# Substitutions in an antibody Fv modelled against a Treponema HMA2 domain protein

The target is an HMA2 domain-containing protein from Treponema sp.

Target sequence: MNISSFFPGRIRIRDEVLKDAEISGALRAAIESHEAIKNIDHNLRTGSVLIEYYVSKLPVEKLLTFQKELMELQQLCEHYNGKDKSAILKKIGELKEKLAL

Starting Fv, with heavy (HC) and light (LC) chains each numbered sequentially: VH: DVQLQESGPSLVKPSQTLSLTCSVTGDSIEDGDWSWIRKFPGNRLEYMGYVTDSGSTEYNPSLKSRISITRDTSKNQYYLDLNSVTTEDTATYYCANGALDYWGQGTLVTVSA VL: DIVLTQSPATLSVTPGNSVSLSCRASQSGYSLLHWYQQKSHESPRLLIKATSTRASGIPSRFSGSGSGTDFTLSINSVETEDFGMYFCQQTGTDNVTFGGGTKLEIK

Computed backbone of the complex, before any changes:
């Protein structure tokens, strides 16, 4: 799971695993209802998810609490074999629960 | 892997427009955001701005009156135009992706009469 | 804008020794701080993203830490290929900005 754009209020993530509709859909579902989210676009052809958000509604201290989960997700994506996506989907579910706090 | 390479003139006269091209290989520019950065003599880095996948732009406020970043997805290239240059614009210019983890090799542009 | 002040401007070290490079932000609350290495005649290379996460392919002798306004890049057992410029960079709620750099040179 690689960040390809990182600007205030604008993050783009690219990864081969995001070409899978179930994984990409789970990521969208985990984040799309959060009040800070302005827009989410995904592109299954390229494995891309664009997240636009209101910076004022997502404090930096809360972003930092996701650093461990994002690193673990990145490692799972690096070892993804194309068949067993359950660990990735579980980590996305954990991210969703943490965002709800 | 993504590769970026800057091209354009190495010498530009004061008051002219500095125009650079970034050629991207190994990925399409249509689904990304693409940056320009410069390094002045004395090793100071300045972020200049980016162009998005929709063609919209965000610029450093200090440059906003004279910078333009554009793209041509059919050529897989994006461009920097910096108007009304002075000798203070002498720098090495870099193109880079939106996360600043893929950079071109840099091109030195000297602004001199 | 967030001003990033790096210190020292130059750091001389014998290979094999360990060093720490400092980056201070003008405002607290930013911890989305990144570190870059730039060797002579090369482009910048991302080392550390978001304070402490090593970028892909970066040796474990590089580590980042910090909070509030104070951030540190540590290099354990400096190798000869590590000499060059080091920059911090932030992507917070304001514009993207870079620190002034620290030159790491052989003692």
């Amino acid at each position: 799971m690689n960040i390809s754009s990182f600007f205030p209020g604008r993050i783009r993530i690219r990864d081969e695993v995001l070409k899978d509709a179930e994984i990409s859909g789970a990521l969208r579902a985990a984040i799309e209802s959060h009040e800070a989210i302005k827009n989410i676009d995904h592109n299954l052809r390229t494995g891309s998810v664009l997240i636009e958000y209101y910076v004022s509604k997502l404090p930096v201290e809360k972003l930092l609490t996701f650093q461990k989960e994002l690193m673990e997700l990145q490692q799972l994506c690096e070892h993804y074999n194309g068949k067993d996506k359950s660990a990735i989907l579980k980590k996305i579910g954990e991210l969703k629960e943490k965002l709800a706090l | 892997d993504v590769q970026l390479q800057e091209s354009g003139p190495s010498l530009v006269k004061p008051s002219q427009t500095l125009s650079l091209t970034c050629s991207v290989t190994g990925d399409s520019i249509e689904d990304g955001d693409w940056s320009w950065i410069r390094k002045f003599p004395g090793n100071r880095l300045e972020y200049m701005g980016y162009v998005t996948d929709s063609g919209s732009t965000e610029y450093n406020p200090s440059l906003k009156s004279r910078i333009s970043i554009t793209r041509d997805t059919s050529k897989n290239q994006y461009y920097l135009d910096l108007n009304s240059v002075t000798t203070e614009d002498t720098a090495t210019y870099y193109c880079a992706n939106g996360a600043l983890d893929y950079w071109g090799q840099g091109t030195l542009v000297t602004v001199s009469a | 804008d967030i001003v990033l002040t790096q210190s020292p401007a130059t750091l001389s070290v014998t290979p094999g020794n360990s060093v720490s490079l400092s980056c201070r932000a003008s405002q607290s609350g930013y911890s989305l701080l990144h570190w870059y290495q730039q060797k002579s005649h090369e482009s910048p290379r991302l080392l550390i993203k978001a304070t402490s996460t090593r970028a892909s392919g970066i040796p474990s002798r590089f580590s980042g830490s910090g909070s509030g306004t104070d951030f540190t890049l540590s290099i354990n057992s400096v190798e000869t290929e590590d000499f060059g410029m080091y920059f911090c960079q932030q992507t917070g709620t304001d514009n993207v900005t870079f620190g002034g750099g620290t030159k790491l040179e052989i003692k």

All structures and outcomes here come from a prediction model, and real binding may differ.

Step 1. The starting design, our first reference, receives HC Y50P and LC A50K. The tyrosine packs against target F7 and R10, and the alanine's backbone hydrogen-bonds to target Q67. Computed binding drops sharply. The proline makes no steady contact, the lysine hydrogen-bonds to target S5, and the Fv shifts. Losing the aromatic ring may be costly, as may adding positive charge against an arginine-rich site.

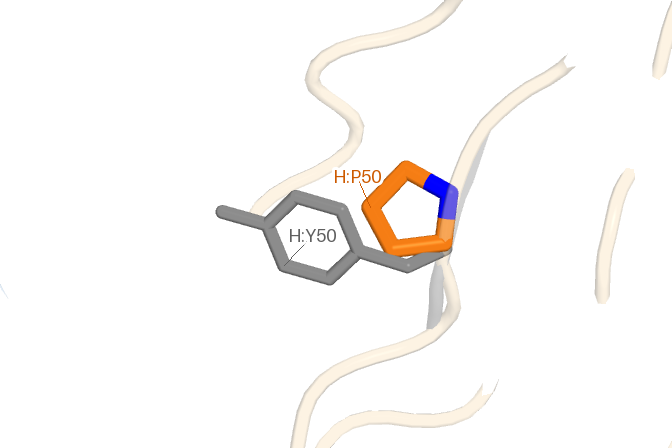
HC Y50P, with the old binder laid onto the new pose and no target residue near enough to draw; close-ups show old side chains gray, new ones orange and target residues blue. Only one of the repeated predictions is pictured each time, with dashes for its possible hydrogen bonds; the text counts only contacts that most of the models share.

Step 2. LC Y30F and LC T91S alter residues that only graze target V60 and F6, respectively. The prediction is essentially unchanged. The phenylalanine has no steady partner, and the serine brushes target F6, F7 and P8. Both changes are conservative and involve marginal contacts, which probably explains the tie. The reference stays.

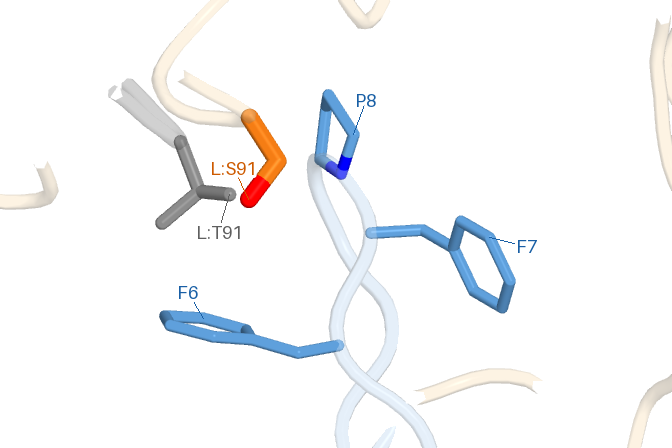
LC T91S beside target F6, F7 and P8.

Step 3. HC D53L replaces an aspartate in CDR-H2 that forms salt bridges with target R10 and R12, while LC G29L replaces a glycine near target V60. The variant comes out far behind in the prediction, and the model cannot place it reliably. Leucine cannot pair with arginine, a plausible cause, though the lost glycine may also matter.

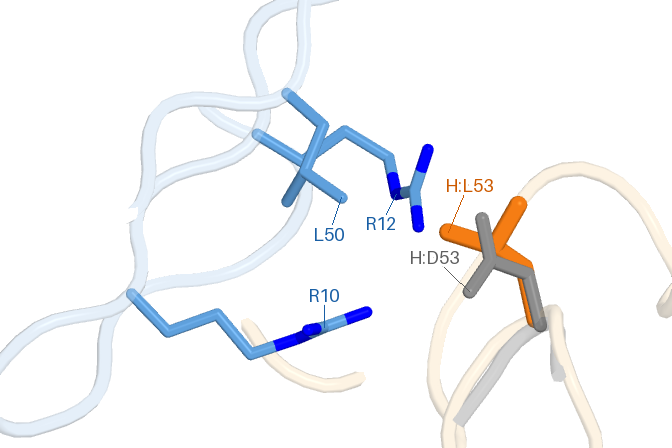
HC D53L laid onto the earlier design's pose, with target R10, R12 and L50.

Step 4. HC G32D in CDR-H1 is paired with LC T91N in CDR-L3. The old residues lie just within reach of target R12 and F6, respectively. Computed binding goes up, and this variant becomes the reference. HC D32 forms salt bridges with target R12 and R14 and hydrogen-bonds to S4, while its neighbor HC D31 trades those arginines for target R45. LC N91 packs on target F6 and hydrogen-bonds to its backbone. Both substitutions turn weak contacts into specific ones, so either could contribute.

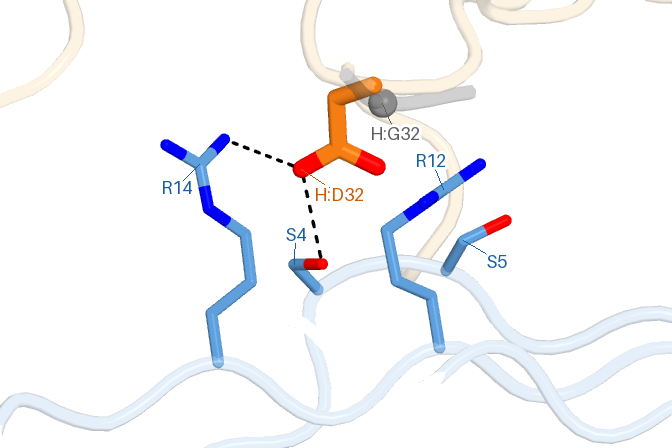
HC G32D with target S4, S5, R12 and R14.

Step 5. HC S28L and HC L100F change two residues with no steady target contact. The pair comes out ahead in the prediction and is carried forward. HC L28 still has no partner, but HC F100, in CDR-H3, now packs against target F7. This aromatic contact is the likelier explanation, although it is not tested alone.

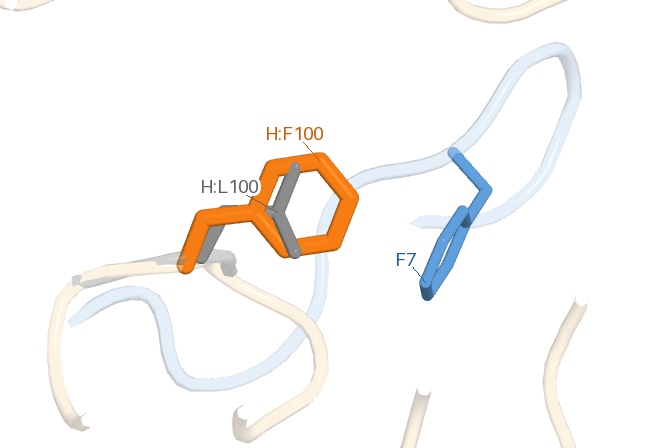
HC L100F with target F7.

Step 6. HC D31G removes a side chain that pairs with target R45 and rests on T46, and LC T53Q replaces a threonine hydrogen-bonded to target Q67. Computed binding falls steeply. The glycine only skims the target, while the glutamine packs on target M71. New light-chain contacts with target V60 and L64 apparently cannot offset the lost polar interactions.

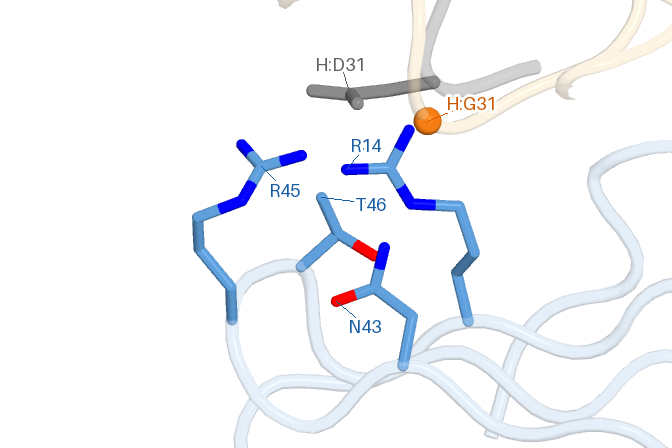
HC D31G with target R14, N43, R45 and T46.

Step 7. HC L28S restores the original serine at a position without steady contacts, and LC Y30T shortens a CDR-L1 residue lying loosely along target V55, S56 and L58 to V60. In the prediction the variant comes out ahead, making it the new reference. Neither new residue holds a steady contact. However, LC S31 gains a hydrogen bond to target E61, LC L32 packs on target V60, and LC N91 reaches target P8. Removing the bulky ring may let the light chain settle closer.

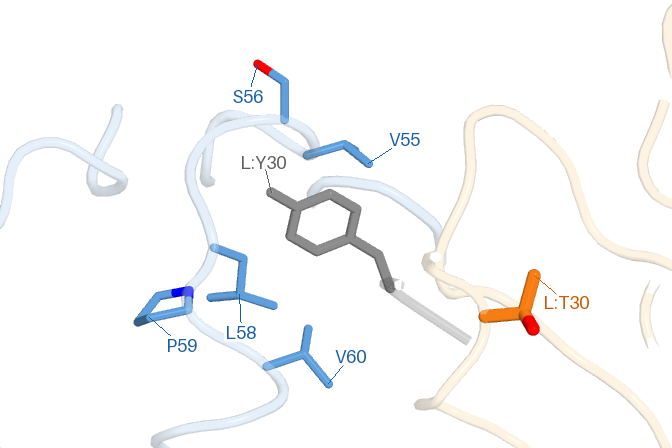
LC Y30T with target V55, S56, L58, P59 and V60.

Step 8. HC F100L takes away the ring that packs on target F7, and LC G92D replaces a glycine in slight contact with target V55. Predicted binding goes down by a wide margin. The leucine loses hold of target F7, the aspartate merely grazes target P8, and the bond from LC S31 to target E61 disappears. The result fits a useful role for HC F100, though an unpaired charge at LC 92 could also hurt.

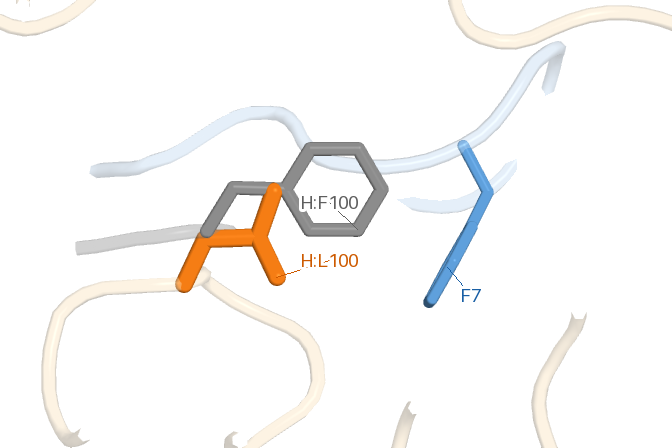
HC F100L with target F7.

Step 9. HC S35L and LC T51I enlarge residues that lightly touch target F7 and L64, respectively. This variant finishes far behind in the prediction. The leucine does pack on target F7, and the isoleucine still only brushes L64, but HC D32 loses its bonds to target S4 and R14. The added bulk may push CDR-H1 out of position.

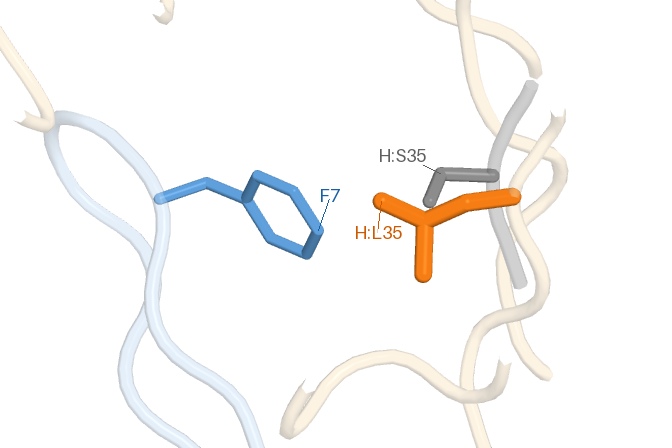
HC S35L with target F7.

Step 10. The substitutions are HC G98S and LC N91K, at two residues that hydrogen-bond to the backbone of target F6. Computed binding goes down greatly, and no dependable pose emerges. A side chain at HC 98 may obstruct the close approach of the two backbones, and a long, charged lysine seems ill suited to the space beside target F6 and P8.

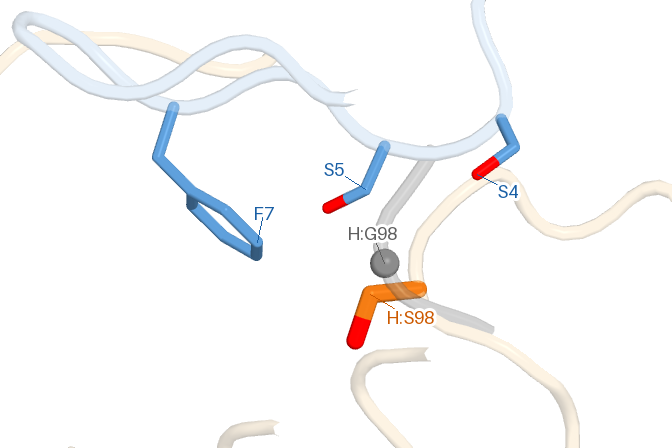
HC G98S with target S4, S5 and F7.

Step 11. HC T52E changes a threonine packed against target R10. LC N91W changes the asparagine that binds the backbone of target F6 and packs on F6 and P8. The variant comes out behind in the prediction. The glutamate adds a salt bridge to target R10 and the tryptophan packs on F6 and F7, but the backbone hydrogen bond is gone, along with light-chain contacts to P8 and E61. Those losses seem to outweigh the gains.

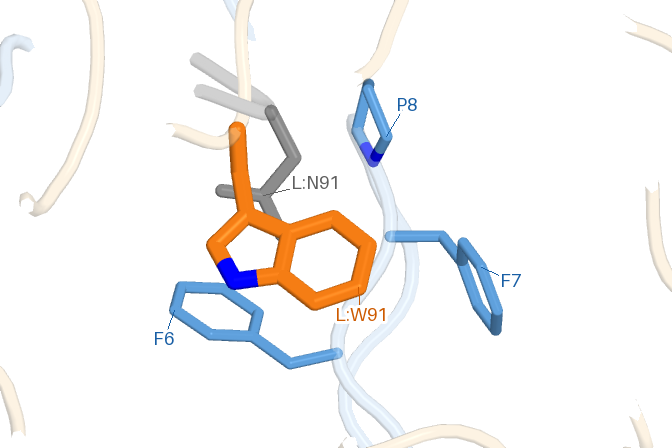
LC N91W with target F6, F7 and P8.

Step 12. HC D33E lengthens an aspartate that bonds to target S5, R10 and R12, and HC F100L again removes the ring from target F7. Computed binding declines heavily. The glutamate keeps all three bonds, yet the pose shifts, the leucine has no steady contact, and HC D27 and HC D31 lose their salt bridges. The longer acid, the missing ring or both may unsettle the arrangement.

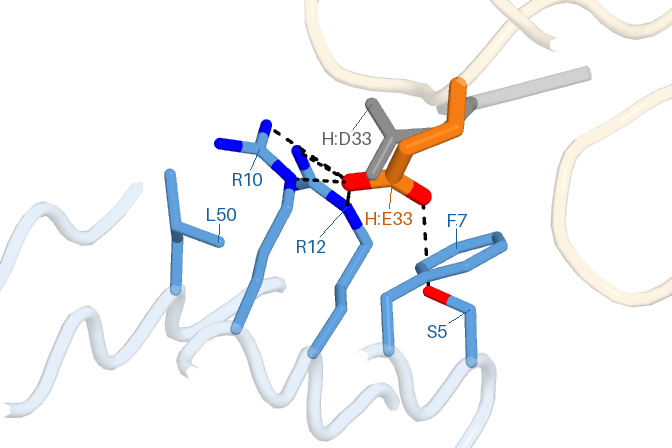
HC D33E with target S5, F7, R10, R12 and L50.

Step 13. HC D27E and HC D31E extend the aspartates paired with target R14 and R45, respectively. The prediction puts this variant behind the reference. Both salt bridges survive, and HC E31 adds hydrogen bonds to target R14 and N43, while HC D33 loses its packing on target R10 and LC S31 its bond to target E61. The contacts do not clearly explain the decline.

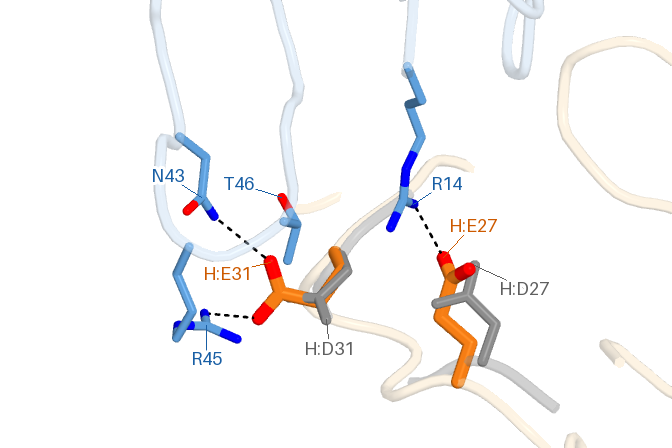
HC D31E and HC D27E with target R14, N43, R45 and T46.

Step 14. HC D27R reverses the charge of a residue paired with target R14, and HC F100W enlarges the ring against target F7. Computed binding goes down. The tryptophan still packs on target F7, but the new arginine sits close to target R14, and HC D32 loses its bonds to target S4 and R14. Repulsion between like charges is a likely cause, so the step says little about tryptophan.

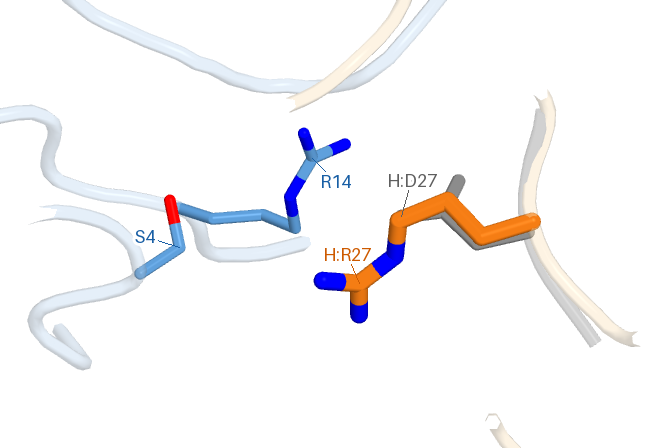
HC D27R with target S4 and R14.

Step 15. HC D31G, which removes the partner of target R45, is now combined with HC S35E, at the edge of target F7. The variant trails far behind in the prediction. The glycine makes a backbone hydrogen bond to target R12, the glutamate finds no steady partner, and the Fv shifts, losing both salt bridges to target R14. Together with step 6, this suggests that HC 31 benefits from its acid, though both tests include a second substitution.

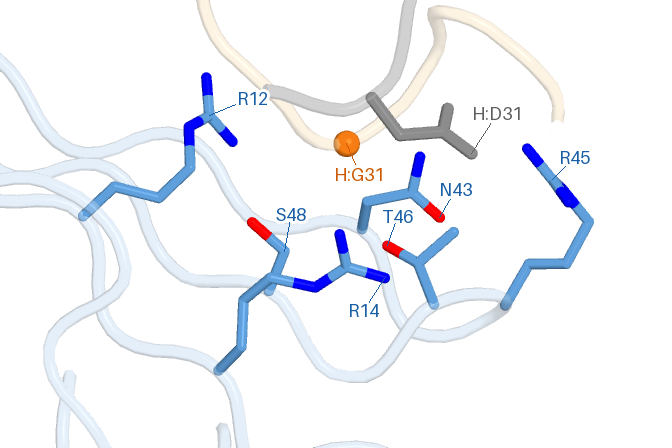
HC D31G with target R12, R14, N43, R45, T46 and S48.

Step 16. HC D32Y replaces the aspartate bound to target S4, R12 and R14, and HC G98Q replaces the glycine bonded to the backbone of target F6. Predicted binding is much weaker, and the position of the Fv becomes uncertain. Tyrosine cannot form the salt bridges, and, as in step 10, a side chain at HC 98 may not fit.

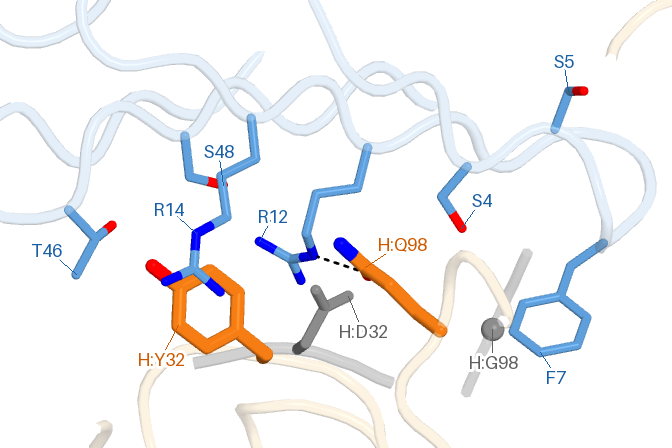
HC G98Q and HC D32Y with target S4, S5, F7, R12, R14, T46 and S48.

Step 17. HC D32N neutralizes the partner of target R12 and R14, while HC Y50R replaces the tyrosine lying against target F7 and R10. The pair comes out far behind in the prediction. The asparagine keeps the hydrogen bond to target S4 but forms no salt bridges, and HC D31 swings back from target R45 to R12 and R14. HC R50 packs only on target F7. Both substitutions make the binder less negative, which probably suits this basic patch poorly.

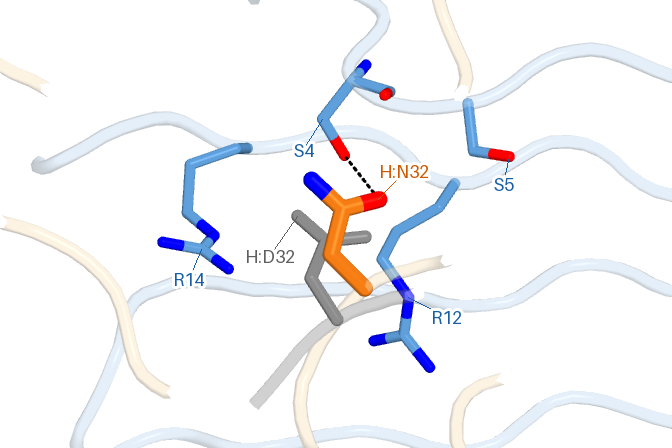
HC D32N with target S4, S5, R12 and R14.

Step 18. HC S35A and HC D101Y alter residues that only brush target F7 and I3, respectively. Computed binding stays about level, and the reference is retained. The alanine keeps the same slight contact, and the tyrosine makes no steady one. Compared with steps 9 and 15, this suggests that HC 35 tolerates small side chains more readily than large ones.

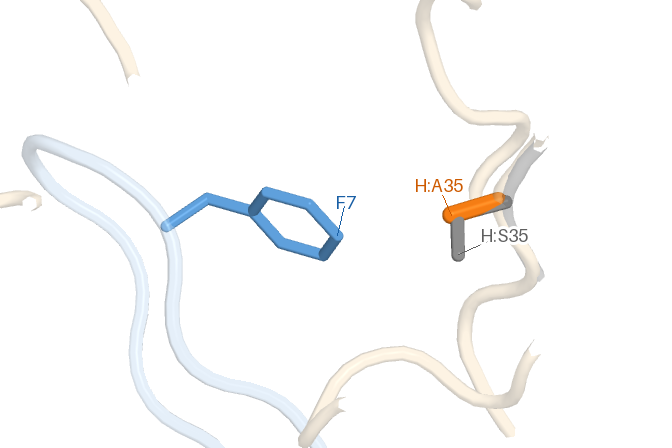
HC S35A with target F7.

The best design is the one from step 7, which carries HC G32D, HC L100F, LC Y30T and LC T91N. It comes out far ahead of the starting design in the prediction, with a confidently modelled interface.

Final sequence: VH: DVQLQESGPSLVKPSQTLSLTCSVTGDSIEDDDWSWIRKFPGNRLEYMGYVTDSGSTEYNPSLKSRISITRDTSKNQYYLDLNSVTTEDTATYYCANGAFDYWGQGTLVTVSA VL: DIVLTQSPATLSVTPGNSVSLSCRASQSGTSLLHWYQQKSHESPRLLIKATSTRASGIPSRFSGSGSGTDFTLSINSVETEDFGMYFCQQNGTDNVTFGGGTKLEIK

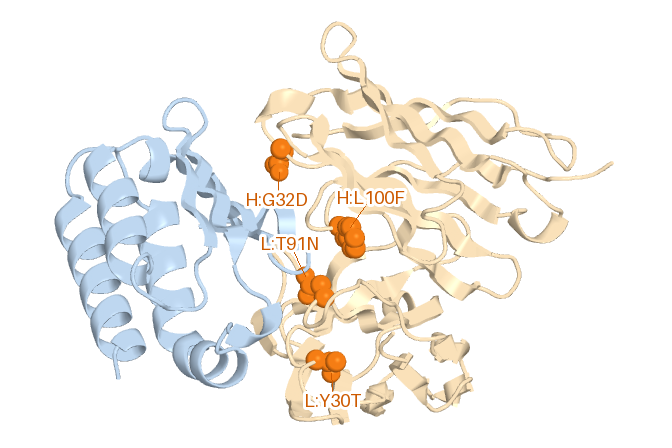
The whole final complex, with the target pale blue, the binder pale orange and side chains that differ from the start as orange spheres.

Against this target, the predictions favor a cluster of acids facing R10, R12, R14 and R45, supplied by aspartates at HC 27, 31, 32, 33 and 53. They favor aromatic packing on target F7, from HC Y47, HC Y50 and HC F100, while LC L32 and LC H34 cover target F6. The backbone of target S4 and F6 is met by the backbones of HC A99 and HC G98 and by the compact, polar LC N91. A smaller residue at LC 30 appears to help neighboring residues reach target V60 and E61.

Because substitutions were made in pairs, individual effects remain inferences. With that limit, the predictions argue against removing, reversing or lengthening the acidic side chains, giving up the rings around target F7, and adding bulk at HC 35, HC 98 or LC 91.